Substitutions in a minibinder against a CHASE domain-containing protein

The target was a CHASE domain-containing protein from Streptomycetaceae.

Target sequence: MTTQTWSVLVEIDATNVSDEAHDHVLGALSEYAVNTTTVSNGNLGVILSVTATGVAEAAQIAVALVLAAAPADLSDHPAVGVEVVTEAEQERRAMDTAR

Starting minibinder sequence: SKIERIIELLKQIKHFSKNTKRLEGELEFAIENLDIEDEYVKQNIEELYKRIKRYKKHIEKLKEELKEVLN

Modelled complex:
């Protein structure tokens, strides 16, 4: 079993997240190829790349990184979901998103 | 080191620039191909615009940091 790069989406139970909070997360996690988004239910989504040996480890690392990066106004908002795919699968899904 | 920091800043600028270009392409696609009067389409266009603006702002901050390291 070898390490590989995983794309992880962490959903935080927070809506109407300020631009300042987004900027804070982007700055704190810039080395992890971070993206932030608003998922369909309005919650904050944080997408980052982590190196790990498996899906469970990738999820644990990503959740810990996101919670550590959360500014004070998000510090009491839990992670409520996590989605982990390989970087290769994320690239394949991105190619398939043509409508 | 200074060189390691420069390399890291360039990698981060490249990441956000690539994602900005992708988001701009998605915005253009939505305007050209989707029903822009649909409320879900409008909301998605607004979110794309906010993300593009946010990423451009972050790229400028990274460029300013790079300028400081080079001086």

Nothing was measured in a lab; every structure and outcome here is a computed prediction.

Trial 1 changed the binder's H to F at position 15 and F to W at position 16, both in its first helix, and E to K at position 47 in its second. Predicted target engagement fell relative to the starting sequence, which remained the working design. The substitutions enlarged two aromatic side chains and reversed a charge, but neither binder could be placed reliably on the target, so no contact explained the drop.

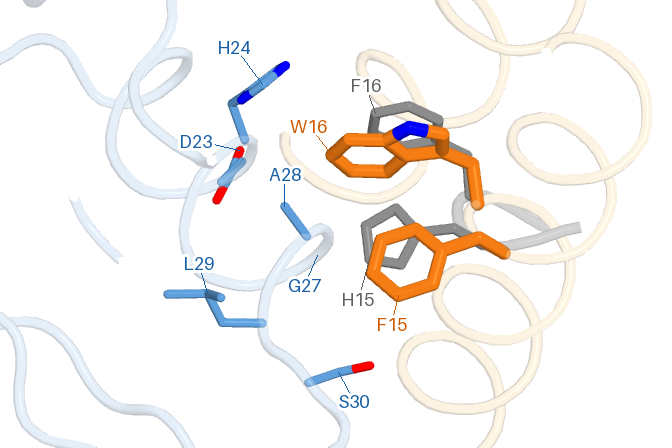
H to F at position 15 and F to W at position 16 near target D23, H24, G27 and S30, with the old binder overlaid on the new pose (old side chains gray, new ones orange, target residues blue). In every panel, a dashed line is a polar contact in that particular model; some don't hold up in repeat predictions, and the text doesn't count them.

Trial 2 changed N to E at position 44, and predicted binding stayed about the same. The new negative charge, in the second helix, found no consistent partner on the target, which may be why it mattered so little. The substitution was not kept.

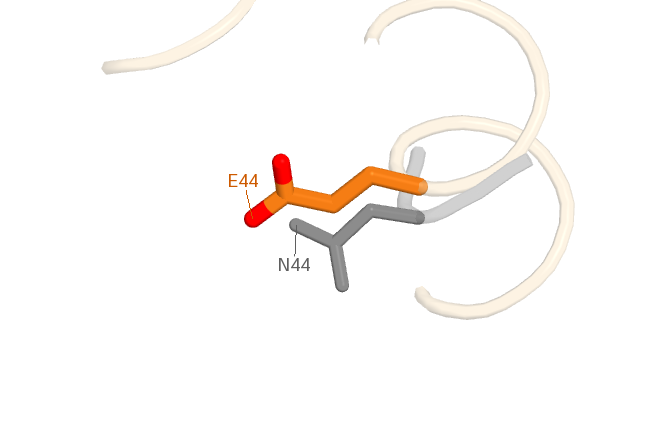
N to E at position 44, with no target residue near enough to show.

Trial 3, Q to K at position 12, gave a worse predicted binder. A neutral amide in the first helix became a positive charge. With the binding arrangement uncertain before and after, the cause was unclear, and Q12 stayed.

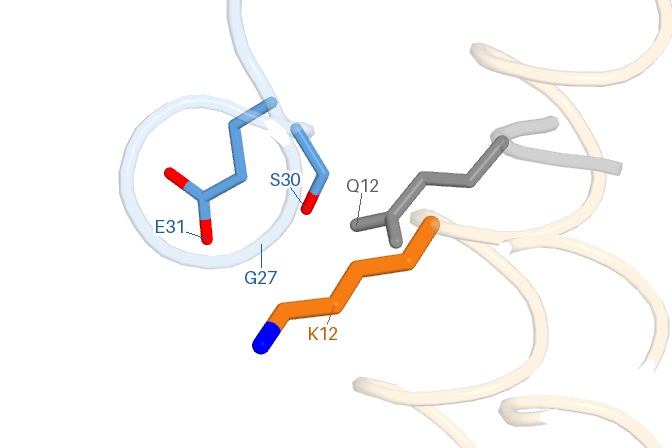
Q to K at position 12, with target G27, S30 and E31.

Trial 4 combined N to Y at position 19, R to Q at position 54 and Y to H at position 55. The prediction read as a loss in affinity. The first helix gained an aromatic ring while the second lost a charge and some bulk. No dependable pose emerged, the effects could not be separated, and all three were dropped.

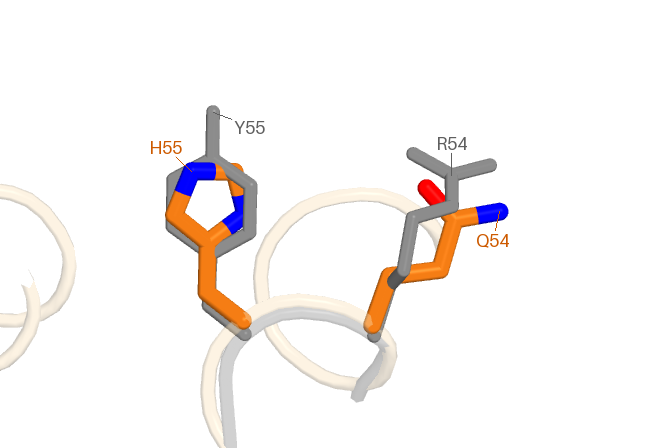
R to Q at position 54 and Y to H at position 55, with the old binder overlaid on the new pose and no target residue in range.

Trial 5 made Q to R at position 12, R to M at position 51 and R to V at position 54. For predicted binding, the set was harmful. Hydrophobic side chains can help when they have a surface to bury against, but these two in the second helix left the binder without a defined site. The working design was unchanged.

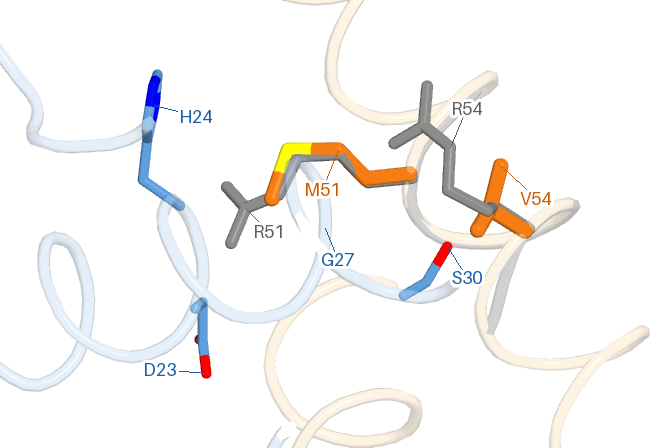
R to V at position 54 and R to M at position 51 near target D23, H24, G27 and S30, with the old binder overlaid on the new pose.

Trial 6 brought together Q to S at position 12, F to I at position 16 and H to V at position 58. The effect was reduced engagement in the model. Each helix traded a ring for a branched aliphatic group, but the placement was too uncertain to say what that cost. None was kept.

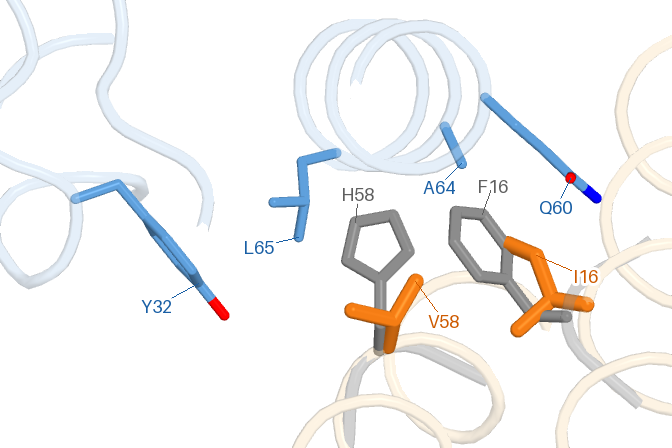
H to V at position 58 and F to I at position 16 near target Y32, Q60, A64 and L65, with the old binder overlaid on the new pose.

Trial 7 changed N to H at position 19, R to K at position 54 and H to M at position 58. For this variant, binding was expected to deteriorate. Position 54 kept its positive charge, but with three changes at once and no trustworthy contacts, the loss could not be assigned. The variant was set aside.

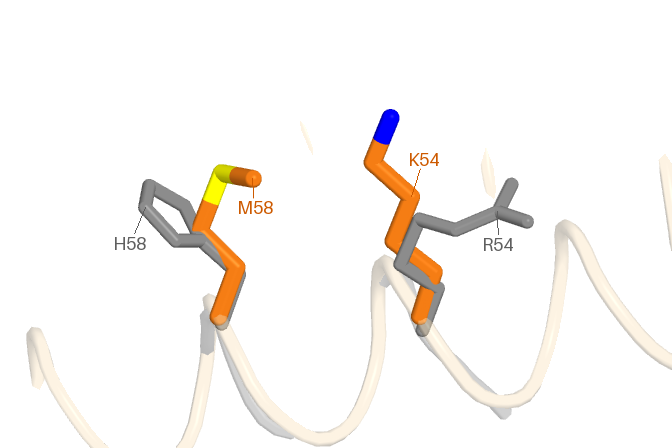
R to K at position 54 and H to M at position 58, with the old binder overlaid on the new pose and no target residue nearby.

Trial 8, E to A at position 47, produced a weaker binder in the prediction. Cutting the side chain back to a methyl group removed its charge and its capacity to hydrogen bond. That suggested a use for the glutamate, although neither pose was firm enough to show one. E47 stayed.

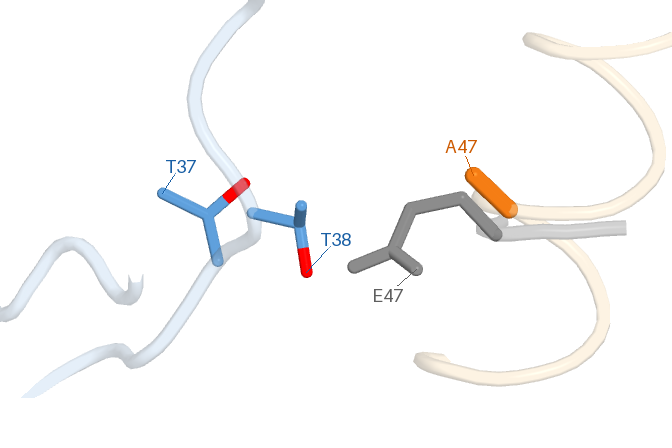
E to A at position 47, with target T37 and T38.

Trial 9 made H to V at position 58 on its own. The computed result suggested no real difference in affinity. The binder lacked a settled position with either the polar ring or the small hydrophobic group, and the working design kept H58.

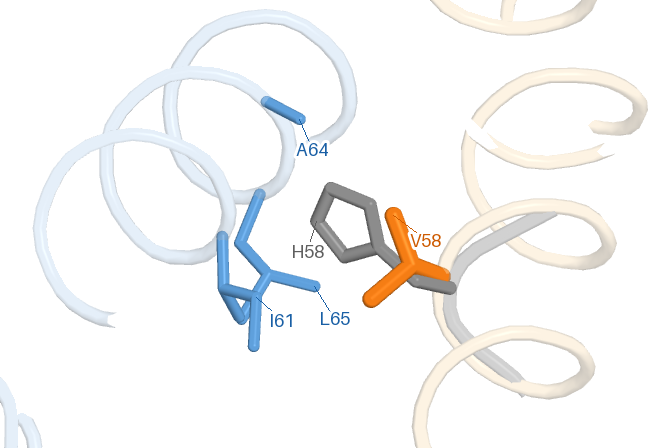
H to V at position 58 near target I61, A64 and L65, with the old binder overlaid on the new pose.

Trial 10 combined Q to V at position 12, E to S at position 47 and R to K at position 51. Together they harmed modelled binding and were discarded. Losing the binder's E47 may have contributed, as in trial 8, but there was no reliable interface to check that against.

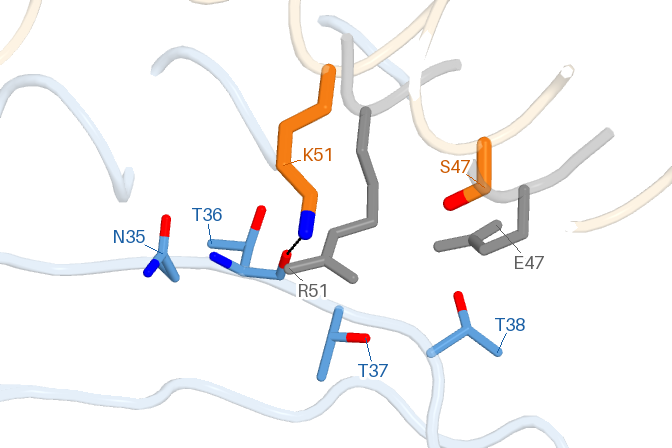
R to K at position 51 and E to S at position 47, with target N35, T36, T37 and T38.

Trial 11 made H to F at position 15 alone, and predicted engagement was lower than for the working design. This part of trial 1 was therefore unfavorable by itself. The uncertain placement gave no clue why a nonpolar ring fared worse than a polar one, and H15 was retained.

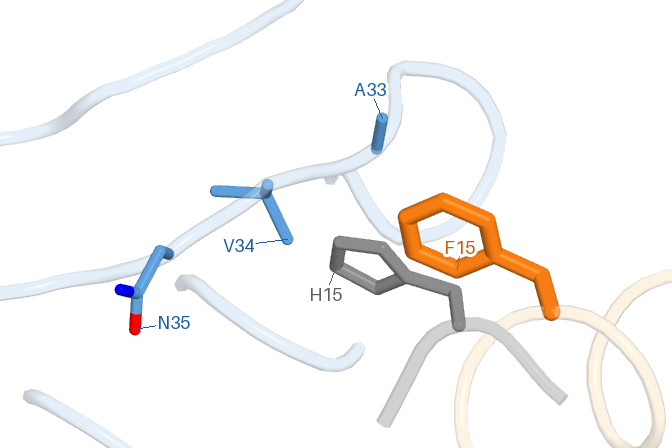
H to F at position 15, with target A33, V34 and N35.

Trial 12 changed K to E at position 21, N to Y at position 33 and R to N at position 51. For this variant, predicted binding improved greatly, and the binder now took up a well-defined position. In its second helix, N51 rested against target L26 and hydrogen bonded to target N35 and T36, including the backbone of T36. Asparagine's short amide can both donate and accept hydrogen bonds, which plausibly suited this target strand.

In the binder's first helix, Y33 lay against target A98, while E21 had no consistent contact. The contacts pointed toward N51, but this trial alone could not divide the credit. All three substitutions entered the working design.

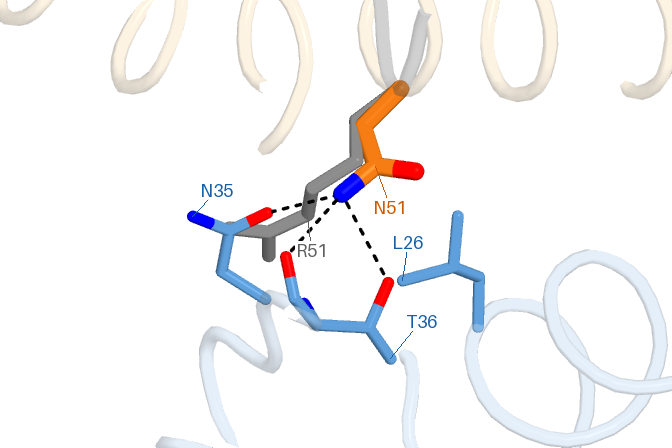
R to N at position 51 near target L26, N35 and T36, with the old binder overlaid on the new pose.

Trial 13, N to R at position 51, gave a far worse predicted binder. The arrangement that had put N51 against target L26, N35 and T36 gave way to an uncertain one. Because the binder's E21 and Y33 were still present, this reversal showed that the previous gain depended on N51. Arginine was probably too long for such a close approach, and N51 stayed.

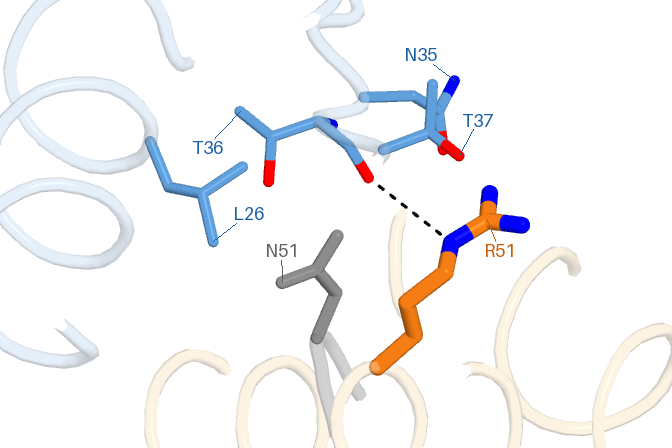
N to R at position 51, with target L26, N35, T36 and T37.

Trial 14 changed N to M at position 51. The model indicated a large loss in affinity, and the defined pose disappeared. Methionine could in principle have nestled against target L26, but it could not replace the amide's hydrogen bonds to target N35 and T36. Hydrophobic contact alone seemed insufficient here, and the substitution was rejected.

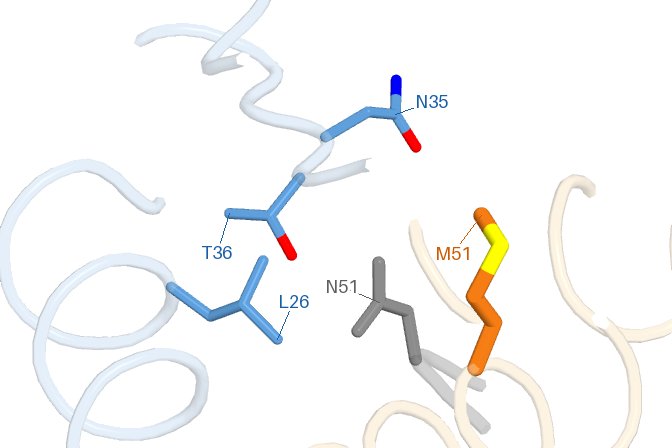
N to M at position 51, with target L26, N35 and T36.

Trial 15 changed R to K at position 54, which was very harmful to predicted binding. The binder's R54 had formed a salt bridge with target D19 and lain along H22, D23 and L26 of the target helix. With lysine, the binder could no longer be placed reliably. Charge was apparently not enough; arginine's longer reach and flat guanidinium group may have allowed it to pair and pack at once. R54 stayed.

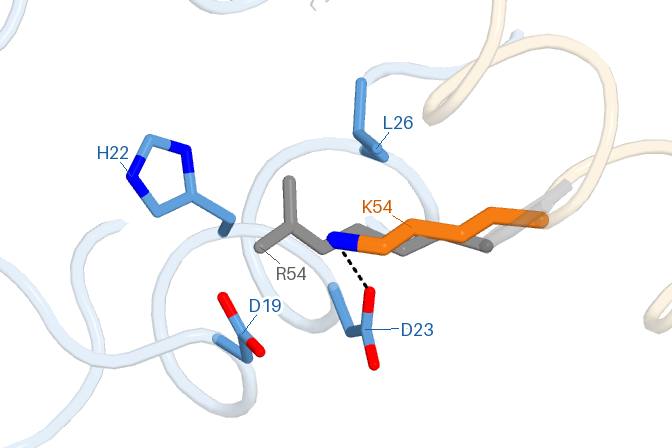
R to K at position 54, with target D19, H22, D23 and L26.

Trial 16 combined L to Q at position 23, E to Q at position 47 and R to D at position 54. Modelled engagement dropped sharply, leaving no dependable pose. In the working design, binder L23 had leaned on target N35, and binder E47 had packed against and hydrogen bonded to target T37 and T38. Aspartate at position 54 could not pair with target D19 and would likely be repelled by it and by target D23. Any of the three could have contributed, and none was kept.

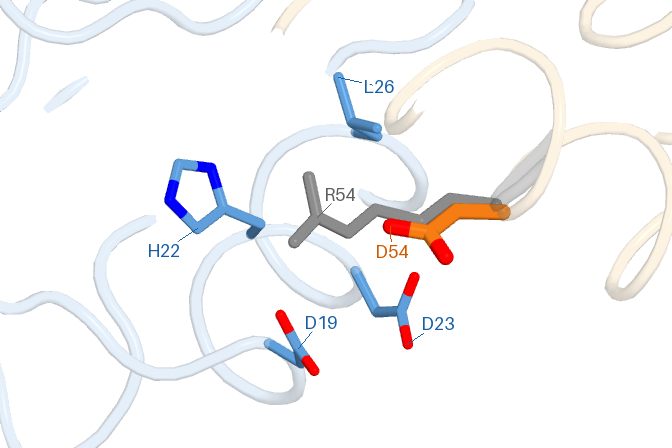
R to D at position 54 near target D19, H22, D23 and L26, with the variant overlaid on the earlier design's pose.

Trial 17 changed H to Q at position 58, and binding was predicted to improve. The binder's H58 had hydrogen bonded to the backbone of target D23, whereas Q58 only grazed target D23 and G27, so the local contacts did not explain the gain.

Elsewhere, binder R54 added packing against target D19, binder Y55 moved its hydrogen bond from the backbone of target V34 to that of target L26, and binder F29 lost contact with target M95. The flexible glutamine may have let the second helix settle more comfortably. Q58 joined the working design.

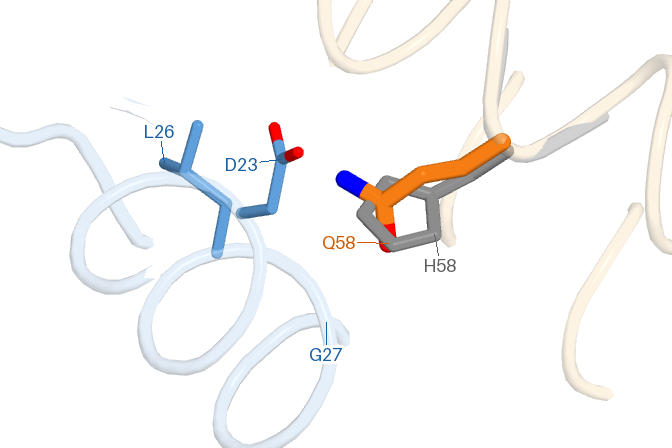
H to Q at position 58, with target D23, L26 and G27.

Trial 18, L to K at position 23, yielded a much worse binder in the model. Leucine had sat against target N35, but lysine held no lasting contact, and the pose shifted. Binder H15 moved from target S30 and E31 to A33, binder F16 left target G27, and binder Q12 gained packing and a hydrogen bond with target S30. A charge may have been costly in this packed spot, and the new contacts evidently did not compensate. L23 stayed.

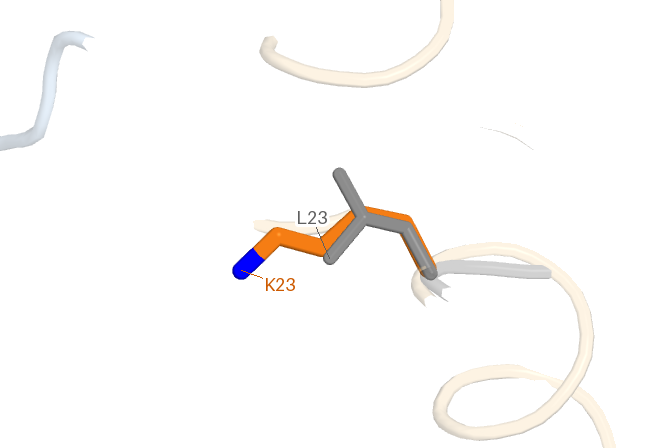
L to K at position 23, with the old binder overlaid on the new pose and no target residue close enough to show.

Trial 19 changed K to F at position 14. The prediction read as a gain in affinity, and F14 was carried forward. Neither side chain made consistent contact with the target, so the contacts offered no explanation. An indirect effect on the first helix, beside the binder's interface residues H15 and F16, was possible but unproven.

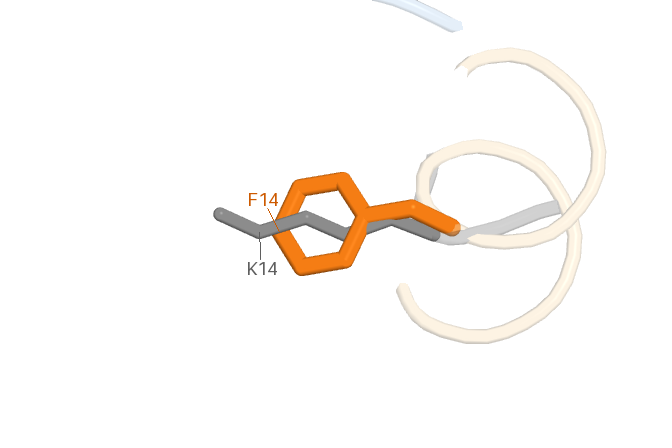
K to F at position 14, with no target residue in range.

The best design overall was predicted to bind far better than the start, with a confidently modelled interface. It carried K to F at position 14, K to E at position 21, N to Y at position 33, R to N at position 51 and H to Q at position 58.

Final sequence: SKIERIIELLKQIFHFSKNTERLEGELEFAIEYLDIEDEYVKQNIEELYKNIKRYKKQIEKLKEELKEVLN

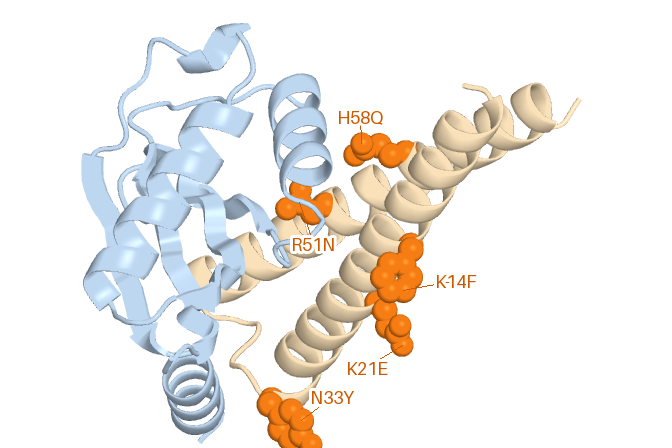
The whole final complex, with the target pale blue, the binder pale orange and the side chains that differ from the start as orange spheres.

For this target, the predictions favored a binder whose second helix spanned both the target strand from N35 to T38 and the target helix from D19 to G27. The clearest preferences were asparagine at binder position 51, a short amide that hydrogen bonded to the strand while touching target L26, and arginine at position 54, which paired with target D19 and packed along the helix. Glutamate at position 47 extended the hydrogen bonding to target T37 and T38, joined by binder Q43 at the T38 backbone. Binder Y55 engaged target L26, and glutamine was preferred to histidine at position 58, where it finally rested on target D23.

On the binder's first helix, the predictions favored leucine at position 23 against target N35. Binder H15, F16 and N19 covered the target patch around G27, S30 and E31, and binder R22 hydrogen bonded to the backbone of target A33 and V34. Binder F29 and the loop residue L34 met target A98 and T97, respectively. Most of these supporting residues were never tested singly, and phenylalanine at position 14 was favored without any steady contact.

The changes most clearly disfavored were long side chains such as arginine or methionine at position 51, lysine at position 23, and even the charge-preserving lysine at position 54. In the starting design, alanine at position 47 and phenylalanine at position 15 also weakened predicted binding. At the center of this interface, the predictions favored polar side chains of a particular length and shape, and neither matching charge nor added hydrophobicity stood in for them.